The starting design is a 66-residue helical minibinder directed at an Rrf2 family transcriptional regulator from Rhizobiaceae.

Target sequence: MHVFGLDYLTQTPMRLTKYTDYAMRLMIYLGSRPSGLSSIREISDTFSVSQNHMMKVVQDLANAEFLESVRGRNGGIRLARPTNEINLGALLRHTEGLTDLIDCHGCRIAPACALPSVLSEATAAFVAVFDKYTLADLVGKRSALGELLGFGGHSSR

Starting binder: GKPKLTKKKFEDEYKELVKKTSTLDEAENDYRIFFMQNTDDNDIDAAEEQEELNEEYLSRLKEYYA

Computed backbone of the complex, before any changes:
Amino acid sequence: MHVFGLDYLTQTPMRLTKYTDYAMRLMIYLGSRPSGLSSIREISDTFSVSQNHMMKVVQDLANAEFLESVRGRNGGIRLARPTNEINLGALLRHTEGLTDLIDCHGCRIAPACALPSVLSEATAAFVAVFDKYTLADLVGKRSALGELLGFGGHSSR
Amino acid sequence: GKPKLTKKKFEDEYKELVKKTSTLDEAENDYRIFFMQNTDDNDIDAAEEQEELNEEYLSRLKEYYA
């Protein structure tokens, strides 16, 4: 029986969901891009994920008004607002759904257990840190990120 | 809530899209944006039908430009 075994701590690292990881990377990519629209294929190739998978991420973020999509010959995806108006806490709450850190289903002591309320408080504190930041704080100037993302430091549309 | 997307609407869009595009990349990109704007990812009962239509029309685009 493991009461204080470090093995279970090392096997469940504190990580954001895969979806939040992709959503944050996508937002950073679009915020670092020179003005213009990014095609679904361009984004999919950048992150090495299928177009179908990326389409679902884009659709979800567009429905939440973080992105917008534009039809047409030169259509594509862009941020719905300037980077300094995109709050990271709001984005995290949308993508992560931090409501239940543990599954109490079937737990014998659940009716009297205080653990869920303690975890809820911790979750609120975690998200509150992100409320202090915008996407602009992550992308900063376009120079370094633009070079790493393959925009060549090019600032024209 | 978005309006239910019908097979007729997919067919009409396919016909317009192949008229106005000249490459598979252009067509596929515009079609995927059309799909995102006209489907409801929260309608679980419609999701299978919409996904089948999506795969059918993407396949037809690939054949058209092959």

All structures and effects described here are computed predictions, and real binding may differ.

The binder meets the target mainly through its second helix. On one side, binder Arg32, Phe35 and Met36 lie against a helical patch around target Met55. On the other, binder Asn29, Asp30, Ile33, Phe34 and Gln37 follow the strand and loop running from target Ser69 to Gly76. Acidic side chains pair with the target's arginines: binder Glu13 and Asp30 with Arg71, Asp25 with Arg41, and Glu26 with Arg73. Each mutant is a swap in the best binder so far, called the incumbent, and is judged against it.

## Methionine 36 to leucine

The methionine 36 to leucine mutant's predicted binding roughly parallels the incumbent's. From helix 2, methionine reaches target Met55, Val58 and Gln59. The shorter, branched leucine touches only Gln59, but keeps the backbone hydrogen bond to it. The extra reach seems to add little, and the starting design stays.

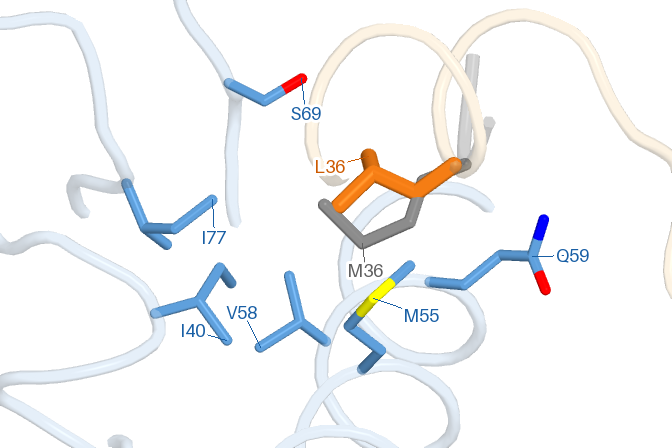
Methionine 36 to leucine near target Met55, Val58 and Gln59, with the old side chain gray, the new one orange and target residues blue. Each close-up shows one of several predicted models, with close polar atoms joined by dashes; the text counts only contacts that most of the models share.

## Aspartate 30 to histidine

Against the target, aspartate 30 to histidine makes for a far worse predicted binder. The aspartate, on helix 2, forms a salt bridge with target Arg71 and a hydrogen bond to the backbone of target Gly72. The mutant cannot be placed reliably, so its contacts are unknown. Losing the negative charge beside an arginine is a plausible cause, and the swap is dropped.

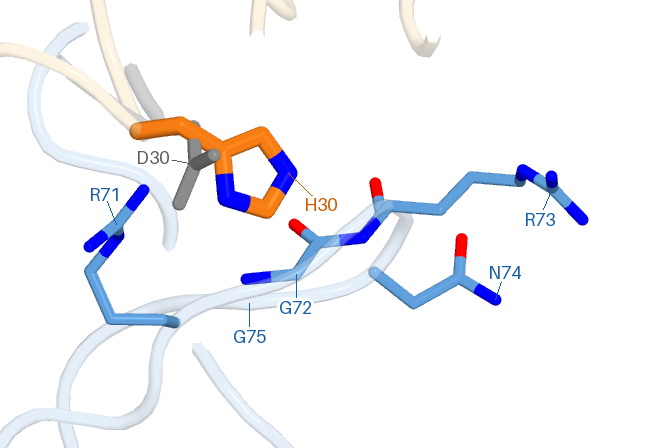
Aspartate 30 to histidine, with the mutant laid onto the earlier design's pose beside target Arg71, Gly72 and Arg73.

## Arginine 32 to leucine

With arginine 32 to leucine, modelled affinity stays about where it was. This helix 2 arginine rests against target Ile40, Gln51 and Met55 and hydrogen bonds to Gln51 and Asn52. Leucine keeps only the nonpolar contacts with Ile40 and Met55. Meanwhile, binder Met36 reaches target Ile40 and binder Glu51 pairs with target Lys56, so the lost bonds may be either dispensable or compensated. The incumbent keeps arginine.

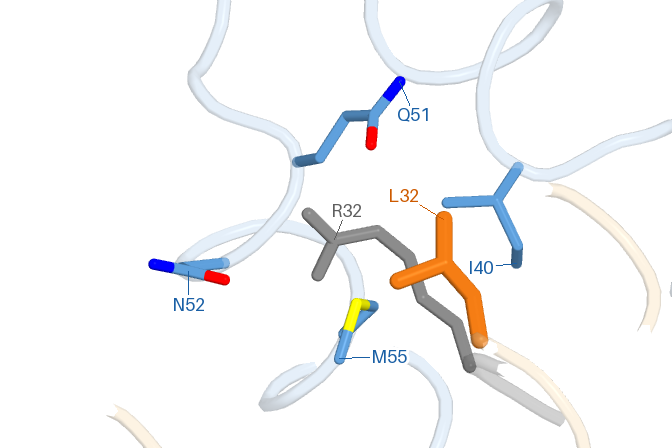
Arginine 32 to leucine beside target Ile40, Gln51, Asn52 and Met55.

## Threonine 21 to phenylalanine

The swap under evaluation is threonine 21 to phenylalanine, and the result is predicted to bind more tightly than the incumbent. Threonine, in the loop before helix 2, has no lasting contact with the target, whereas phenylalanine lies against target Gly72 and Arg73. Glycine leaves its backbone exposed, and covering that surface with a larger side chain probably helps.

The neighbours adjust too. Binder Lys20 gains a backbone hydrogen bond to target Arg73 and no longer sits near the like charge of Arg71. Binder Glu26 loses its packing against Arg73, and binder Asp30 its backbone hydrogen bond to Arg71. This mutant becomes the incumbent.

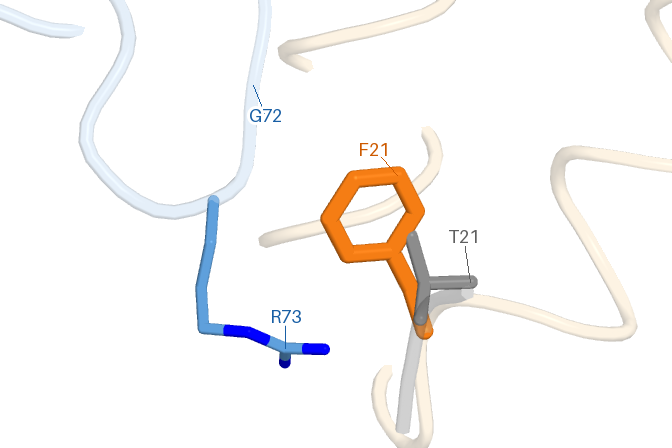
Threonine 21 to phenylalanine beside target Gly72 and Arg73.

## Aspartate 41 to proline

Engineered into the incumbent, aspartate 41 to proline tightens predicted binding. In the loop after helix 2, the aspartate touches target Gln59 but also sits near the negative charge of target Asp60. Proline keeps the Gln59 contact and carries no charge. Relief of repulsion is a likely explanation, though proline may also stiffen the loop. The swap is carried forward alongside Phe21.

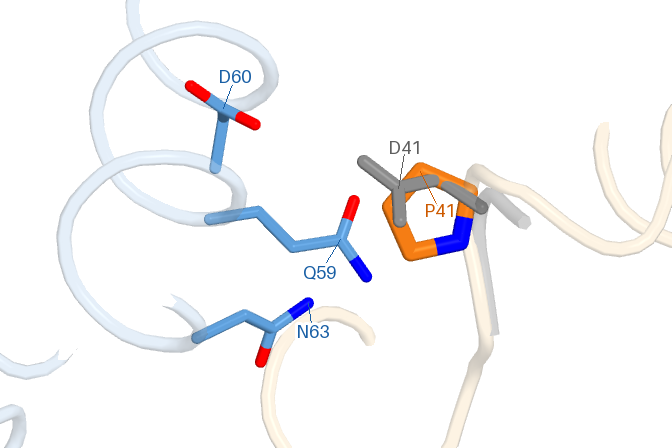
Aspartate 41 to proline beside target Gln59, Asp60 and Asn63.

## Arginine 32 to histidine

The arginine 32 to histidine mutant's computed binding is about level with the incumbent's. Histidine still meets target Ile40 and Met55 and hydrogen bonds to Gln51. The bond to target Asn52 goes, as does the one from binder Asn29 to the Ile40 backbone. Together with the leucine result, this suggests that position 32 does not need arginine's charge. The swap is not kept.

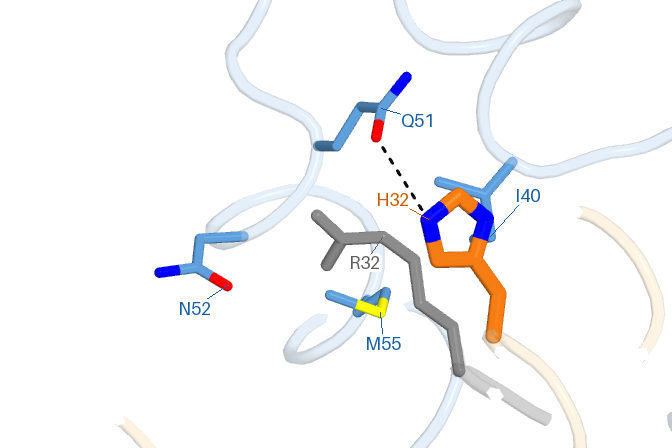
Arginine 32 to histidine beside target Ile40, Gln51, Asn52 and Met55.

## Asparagine 29 to histidine

Asparagine 29 to histidine makes for an essentially unchanged binder in the prediction. On helix 2, asparagine sits against target Ser39 and hydrogen bonds to the backbones of Ile40 and Gly75. Histidine keeps all but the Ile40 bond. Elsewhere, binder Asn54 gains a hydrogen bond to target Asn52, while binder Phe21 slips off target Gly72. These shifts may cancel out, and asparagine stays.

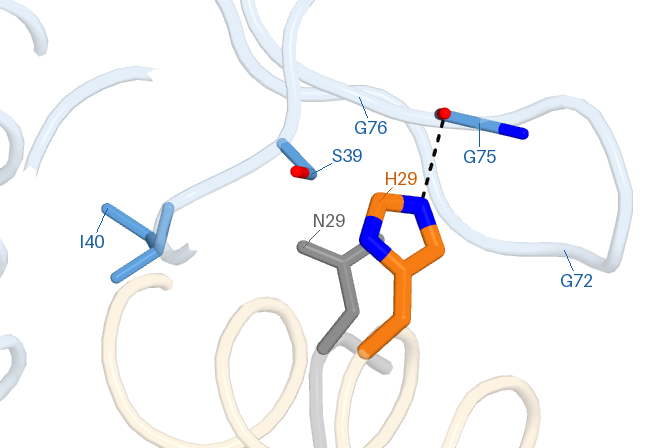
Asparagine 29 to histidine beside target Ser39, Ile40 and Gly75.

## Glutamine 37 to asparagine

With glutamine 37 to asparagine, predicted affinity falls. Near the end of helix 2, glutamine hydrogen bonds to the backbone and side chain of target Ser69 and leans on Arg71. Asparagine retains only the bond to the serine side chain, and binder Ile33 also loses touch with that serine. The amide is the same but its tether is one carbon shorter, so reach is probably what matters. Glutamine stays.

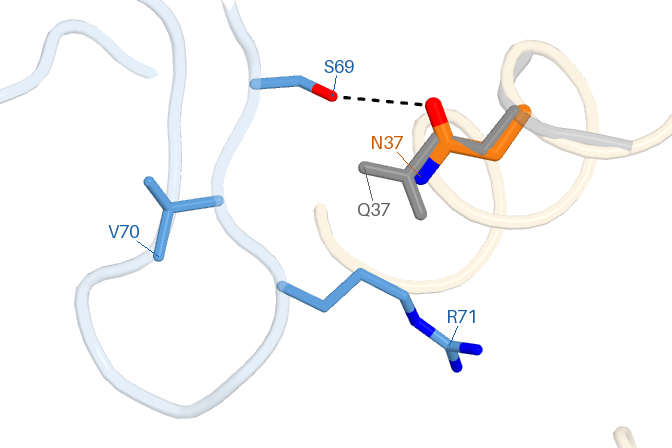
Glutamine 37 to asparagine beside target Ser69, Val70 and Arg71.

## Methionine 36 to serine

Here the swap is methionine 36 to serine, and the mutant is expected to bind about as tightly as the incumbent. Serine gives up the packing against target Met55, Val58 and Gln59. Binder Arg32 also loses contact with target Ile40, and binder Phe35 with target Met55. As with leucine, the backbone hydrogen bond to Gln59 survives, suggesting that the main chain matters more here than the side chain. The incumbent is unchanged.

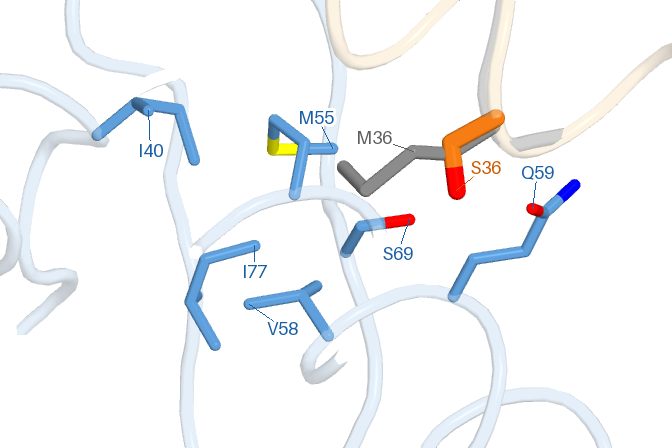
Methionine 36 to serine beside target Ile40, Met55, Val58 and Gln59.

## Glutamate 28 to phenylalanine

Built into the incumbent, glutamate 28 to phenylalanine loosens modelled binding. This helix 2 glutamate only grazes target Arg41 and Gln51, and phenylalanine finds no stable partner. Hydrogen bonds from binder Asn29 to target Ile40 and from binder Arg32 to target Asn52 disappear, but histidine at 32 loses the same bonds without evident cost. The contacts therefore leave the result unexplained, although removing an acid near Arg41 may contribute. The swap is dropped.

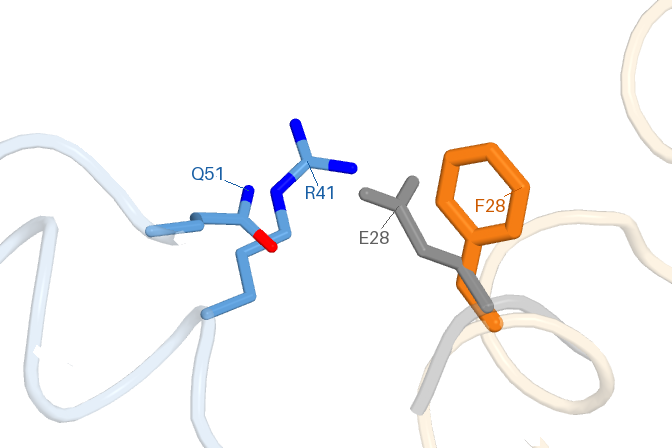
Glutamate 28 to phenylalanine beside target Arg41 and Gln51.

## Phenylalanine 34 to tryptophan

The phenylalanine 34 to tryptophan mutant outperforms the incumbent in predicted binding. Either ring extends from helix 2 to lie against target Arg71, so no new partner accounts for the gain. Tryptophan's broader, more electron-rich ring generally suits the flat, positively charged end of arginine, and may improve the existing contact. Trp34 joins Phe21 and Pro41 in the incumbent.

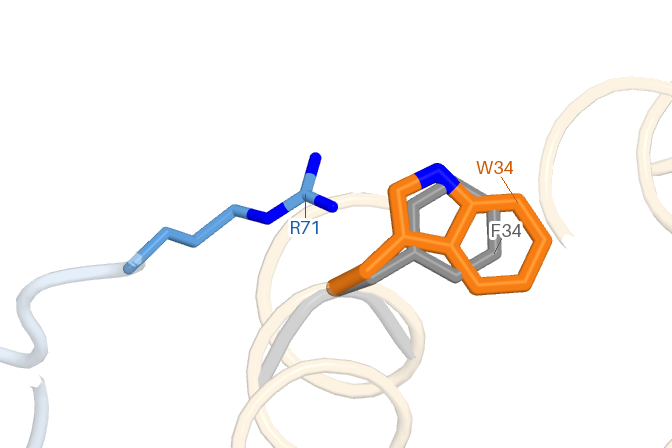
Phenylalanine 34 to tryptophan beside target Arg71.

## Phenylalanine 21 to tyrosine

Against the target, phenylalanine 21 to tyrosine makes for a binder of much the same computed strength. Tyrosine stays against target Arg73 and trades the packing on Gly72 for hydrogen bonds to the backbones of both residues. Binder Asp30 shifts its packing from target Arg71 to Gly72. The new bonds may only repay the cost of taking polar groups out of water. Phenylalanine stays.

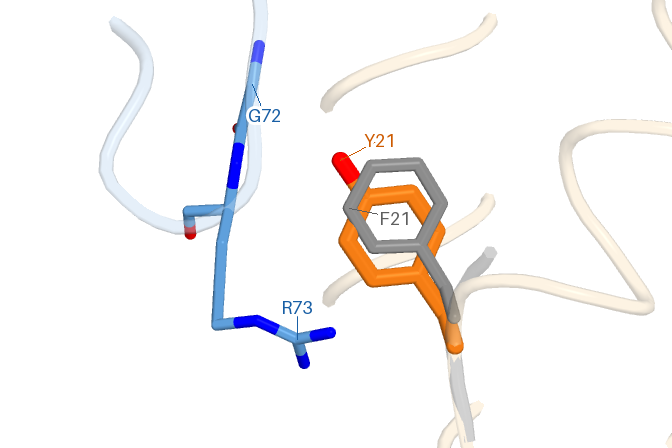
Phenylalanine 21 to tyrosine beside target Gly72 and Arg73.

## Aspartate 30 to tryptophan

With aspartate 30 to tryptophan, predicted affinity falls steeply. The ring touches target Arg71 and Gly72 but replaces neither the salt bridge nor the hydrogen bond to the Gly72 backbone. Binder Phe21 loses Gly72 and binder Asn29 loses target Ser39 and Ile40, although binder Ile33 picks up target Gly75. Bulk appears to be a poor substitute for a small acid here, and the swap is dropped.

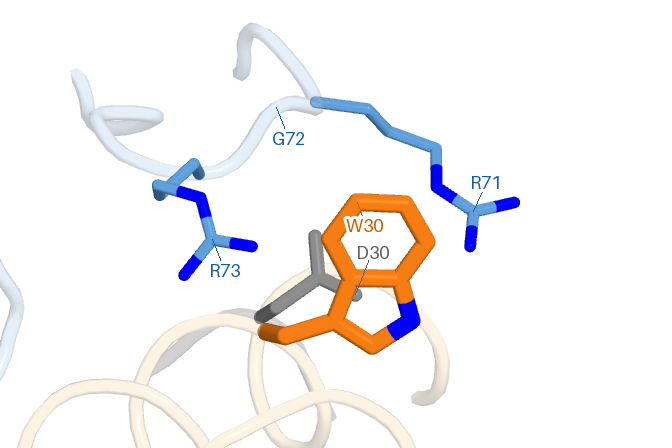
Aspartate 30 to tryptophan beside target Arg71, Gly72 and Arg73.

## Isoleucine 33 to tyrosine

This mutant carries isoleucine 33 to tyrosine, and it is modelled as a looser binder than the incumbent. From helix 2, isoleucine nestles against target Val70, Arg71 and Gly76. Tyrosine leaves Val70 and spreads to target Ile40, Ser69 and Ile77, while binder Asn29 loses its hold on target Ser39, Ile40 and Gly75. The larger ring probably crowds out its neighbour, so wider contact does not mean a better fit. Isoleucine stays.

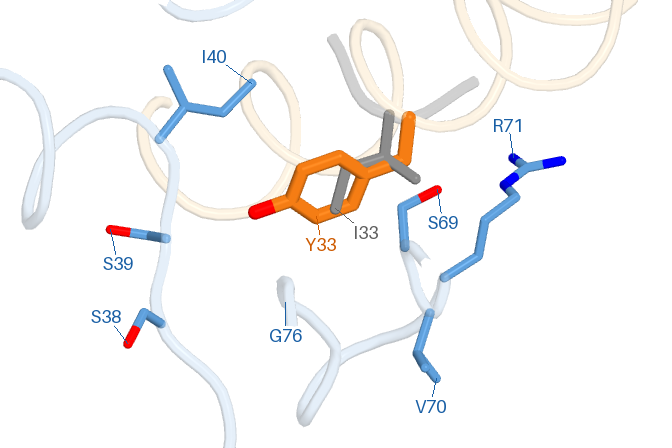
Isoleucine 33 to tyrosine beside target Ile40, Ser69, Val70, Arg71 and Gly76.

## Tryptophan 34 to alanine

Introduced into the incumbent, tryptophan 34 to alanine weakens predicted binding. Alanine still touches target Arg71, but a methyl group covers little of it and offers no aromatic face. This fits the inference from phenylalanine and tryptophan that a broad ring suits this arginine. Tryptophan is retained.

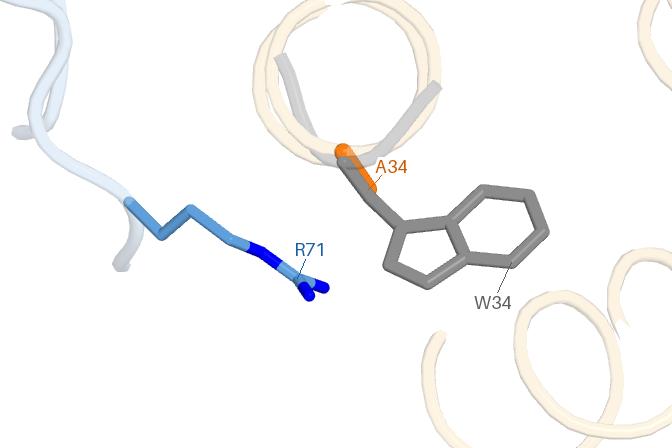
Tryptophan 34 to alanine beside target Arg71.

## Phenylalanine 21 to methionine

The phenylalanine 21 to methionine mutant roughly matches the incumbent in expected binding. Methionine covers target Gly72 and Arg73 as the ring does, and binder Glu26 regains its packing against Arg73. Since phenylalanine, tyrosine and methionine perform alike, reaching the target loop seems to matter more than being aromatic. The incumbent stands.

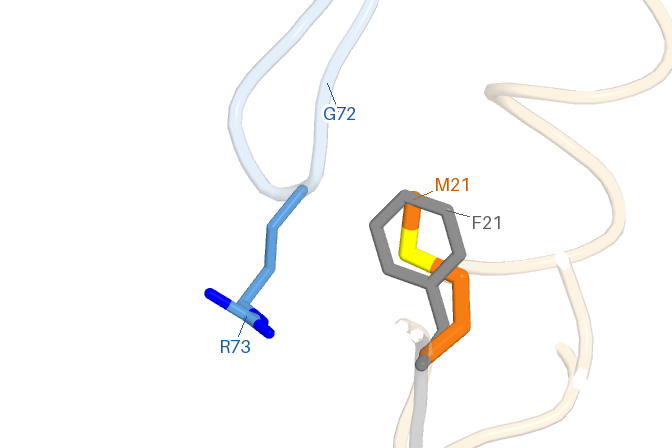
Phenylalanine 21 to methionine beside target Gly72 and Arg73.

## Threonine 23 to serine

Threonine 23 to serine makes for a binder with about the same predicted affinity. The position lies in the loop before helix 2, and neither side chain holds a contact with the target. Removing a methyl group here apparently leaves the interface alone, and the swap is not kept.

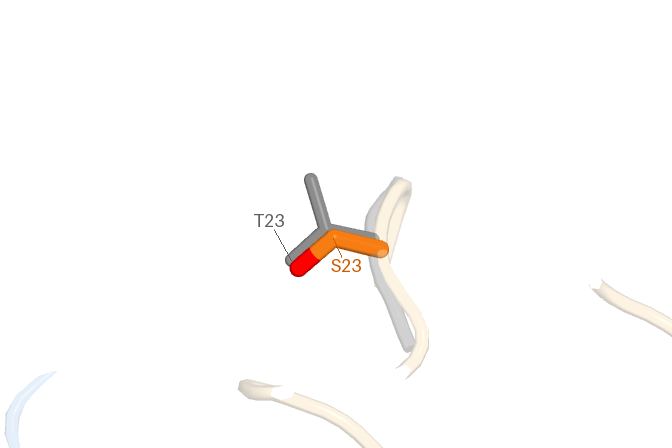
Threonine 23 to serine, with no target residue near enough to be drawn.

## Aspartate 30 to histidine in the updated incumbent

With aspartate 30 to histidine, now alongside Phe21, Trp34 and Pro41, computed affinity again falls sharply. Histidine keeps the packing against target Arg71 and the hydrogen bond to the Gly72 backbone, but loses the salt bridge. Binder Glu13 also loses its salt bridge to Arg71, and a new hydrogen bond from binder Gln37 to that arginine does not appear to compensate. This points to charge pairing as aspartate's main contribution. The swap is dropped.

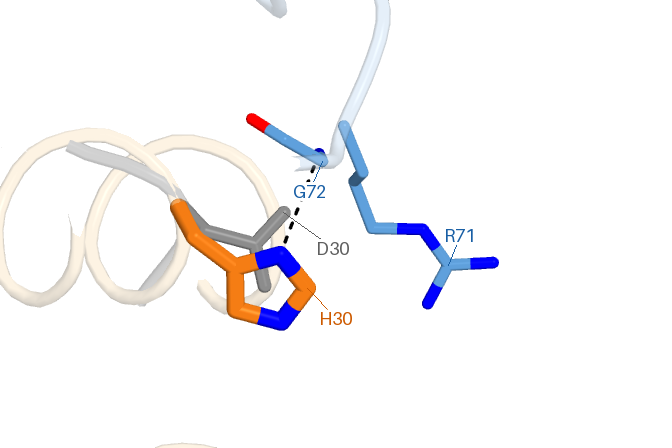
Aspartate 30 to histidine beside target Arg71 and Gly72.

## The best design and what the target favors

The best design combines threonine 21 to phenylalanine, phenylalanine 34 to tryptophan and aspartate 41 to proline. It is predicted to bind far better than the start, with a confidently modelled interface.

Final binder: GKPKLTKKKFEDEYKELVKKFSTLDEAENDYRIWFMQNTDPNDIDAAEEQEELNEEYLSRLKEYYA

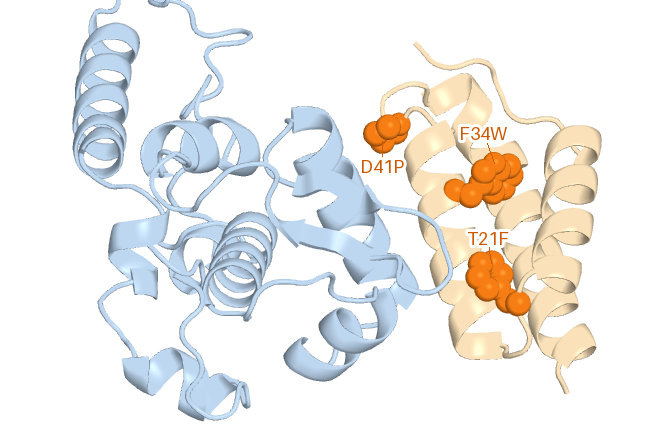
The whole final complex, with the target pale blue, the binder pale orange and the side chains that differ from the start as orange spheres.

The predictions favor a binder built around target Arg71 and its adjoining strand and loop. Above all, they favor aspartate at binder position 30 to pair with that arginine. Around it, they prefer a broad aromatic ring at 34, a compact nonpolar residue such as isoleucine at 33, and glutamine at 37 to reach the backbone of target Ser69. Binder position 21 does best with a side chain large enough to meet target Gly72 and Arg73, and position 41 with proline in place of an acid near target Asp60.

Binder positions 32 and 36, which face the target's helical patch, tolerate the single swaps tried, and position 29 accepts histidine. The changes the predictions discourage are shortening the side chain at 34 or 37, placing a bulky ring at 28 or 33, and, most strongly, trading the aspartate at 30 for a larger residue without its negative charge.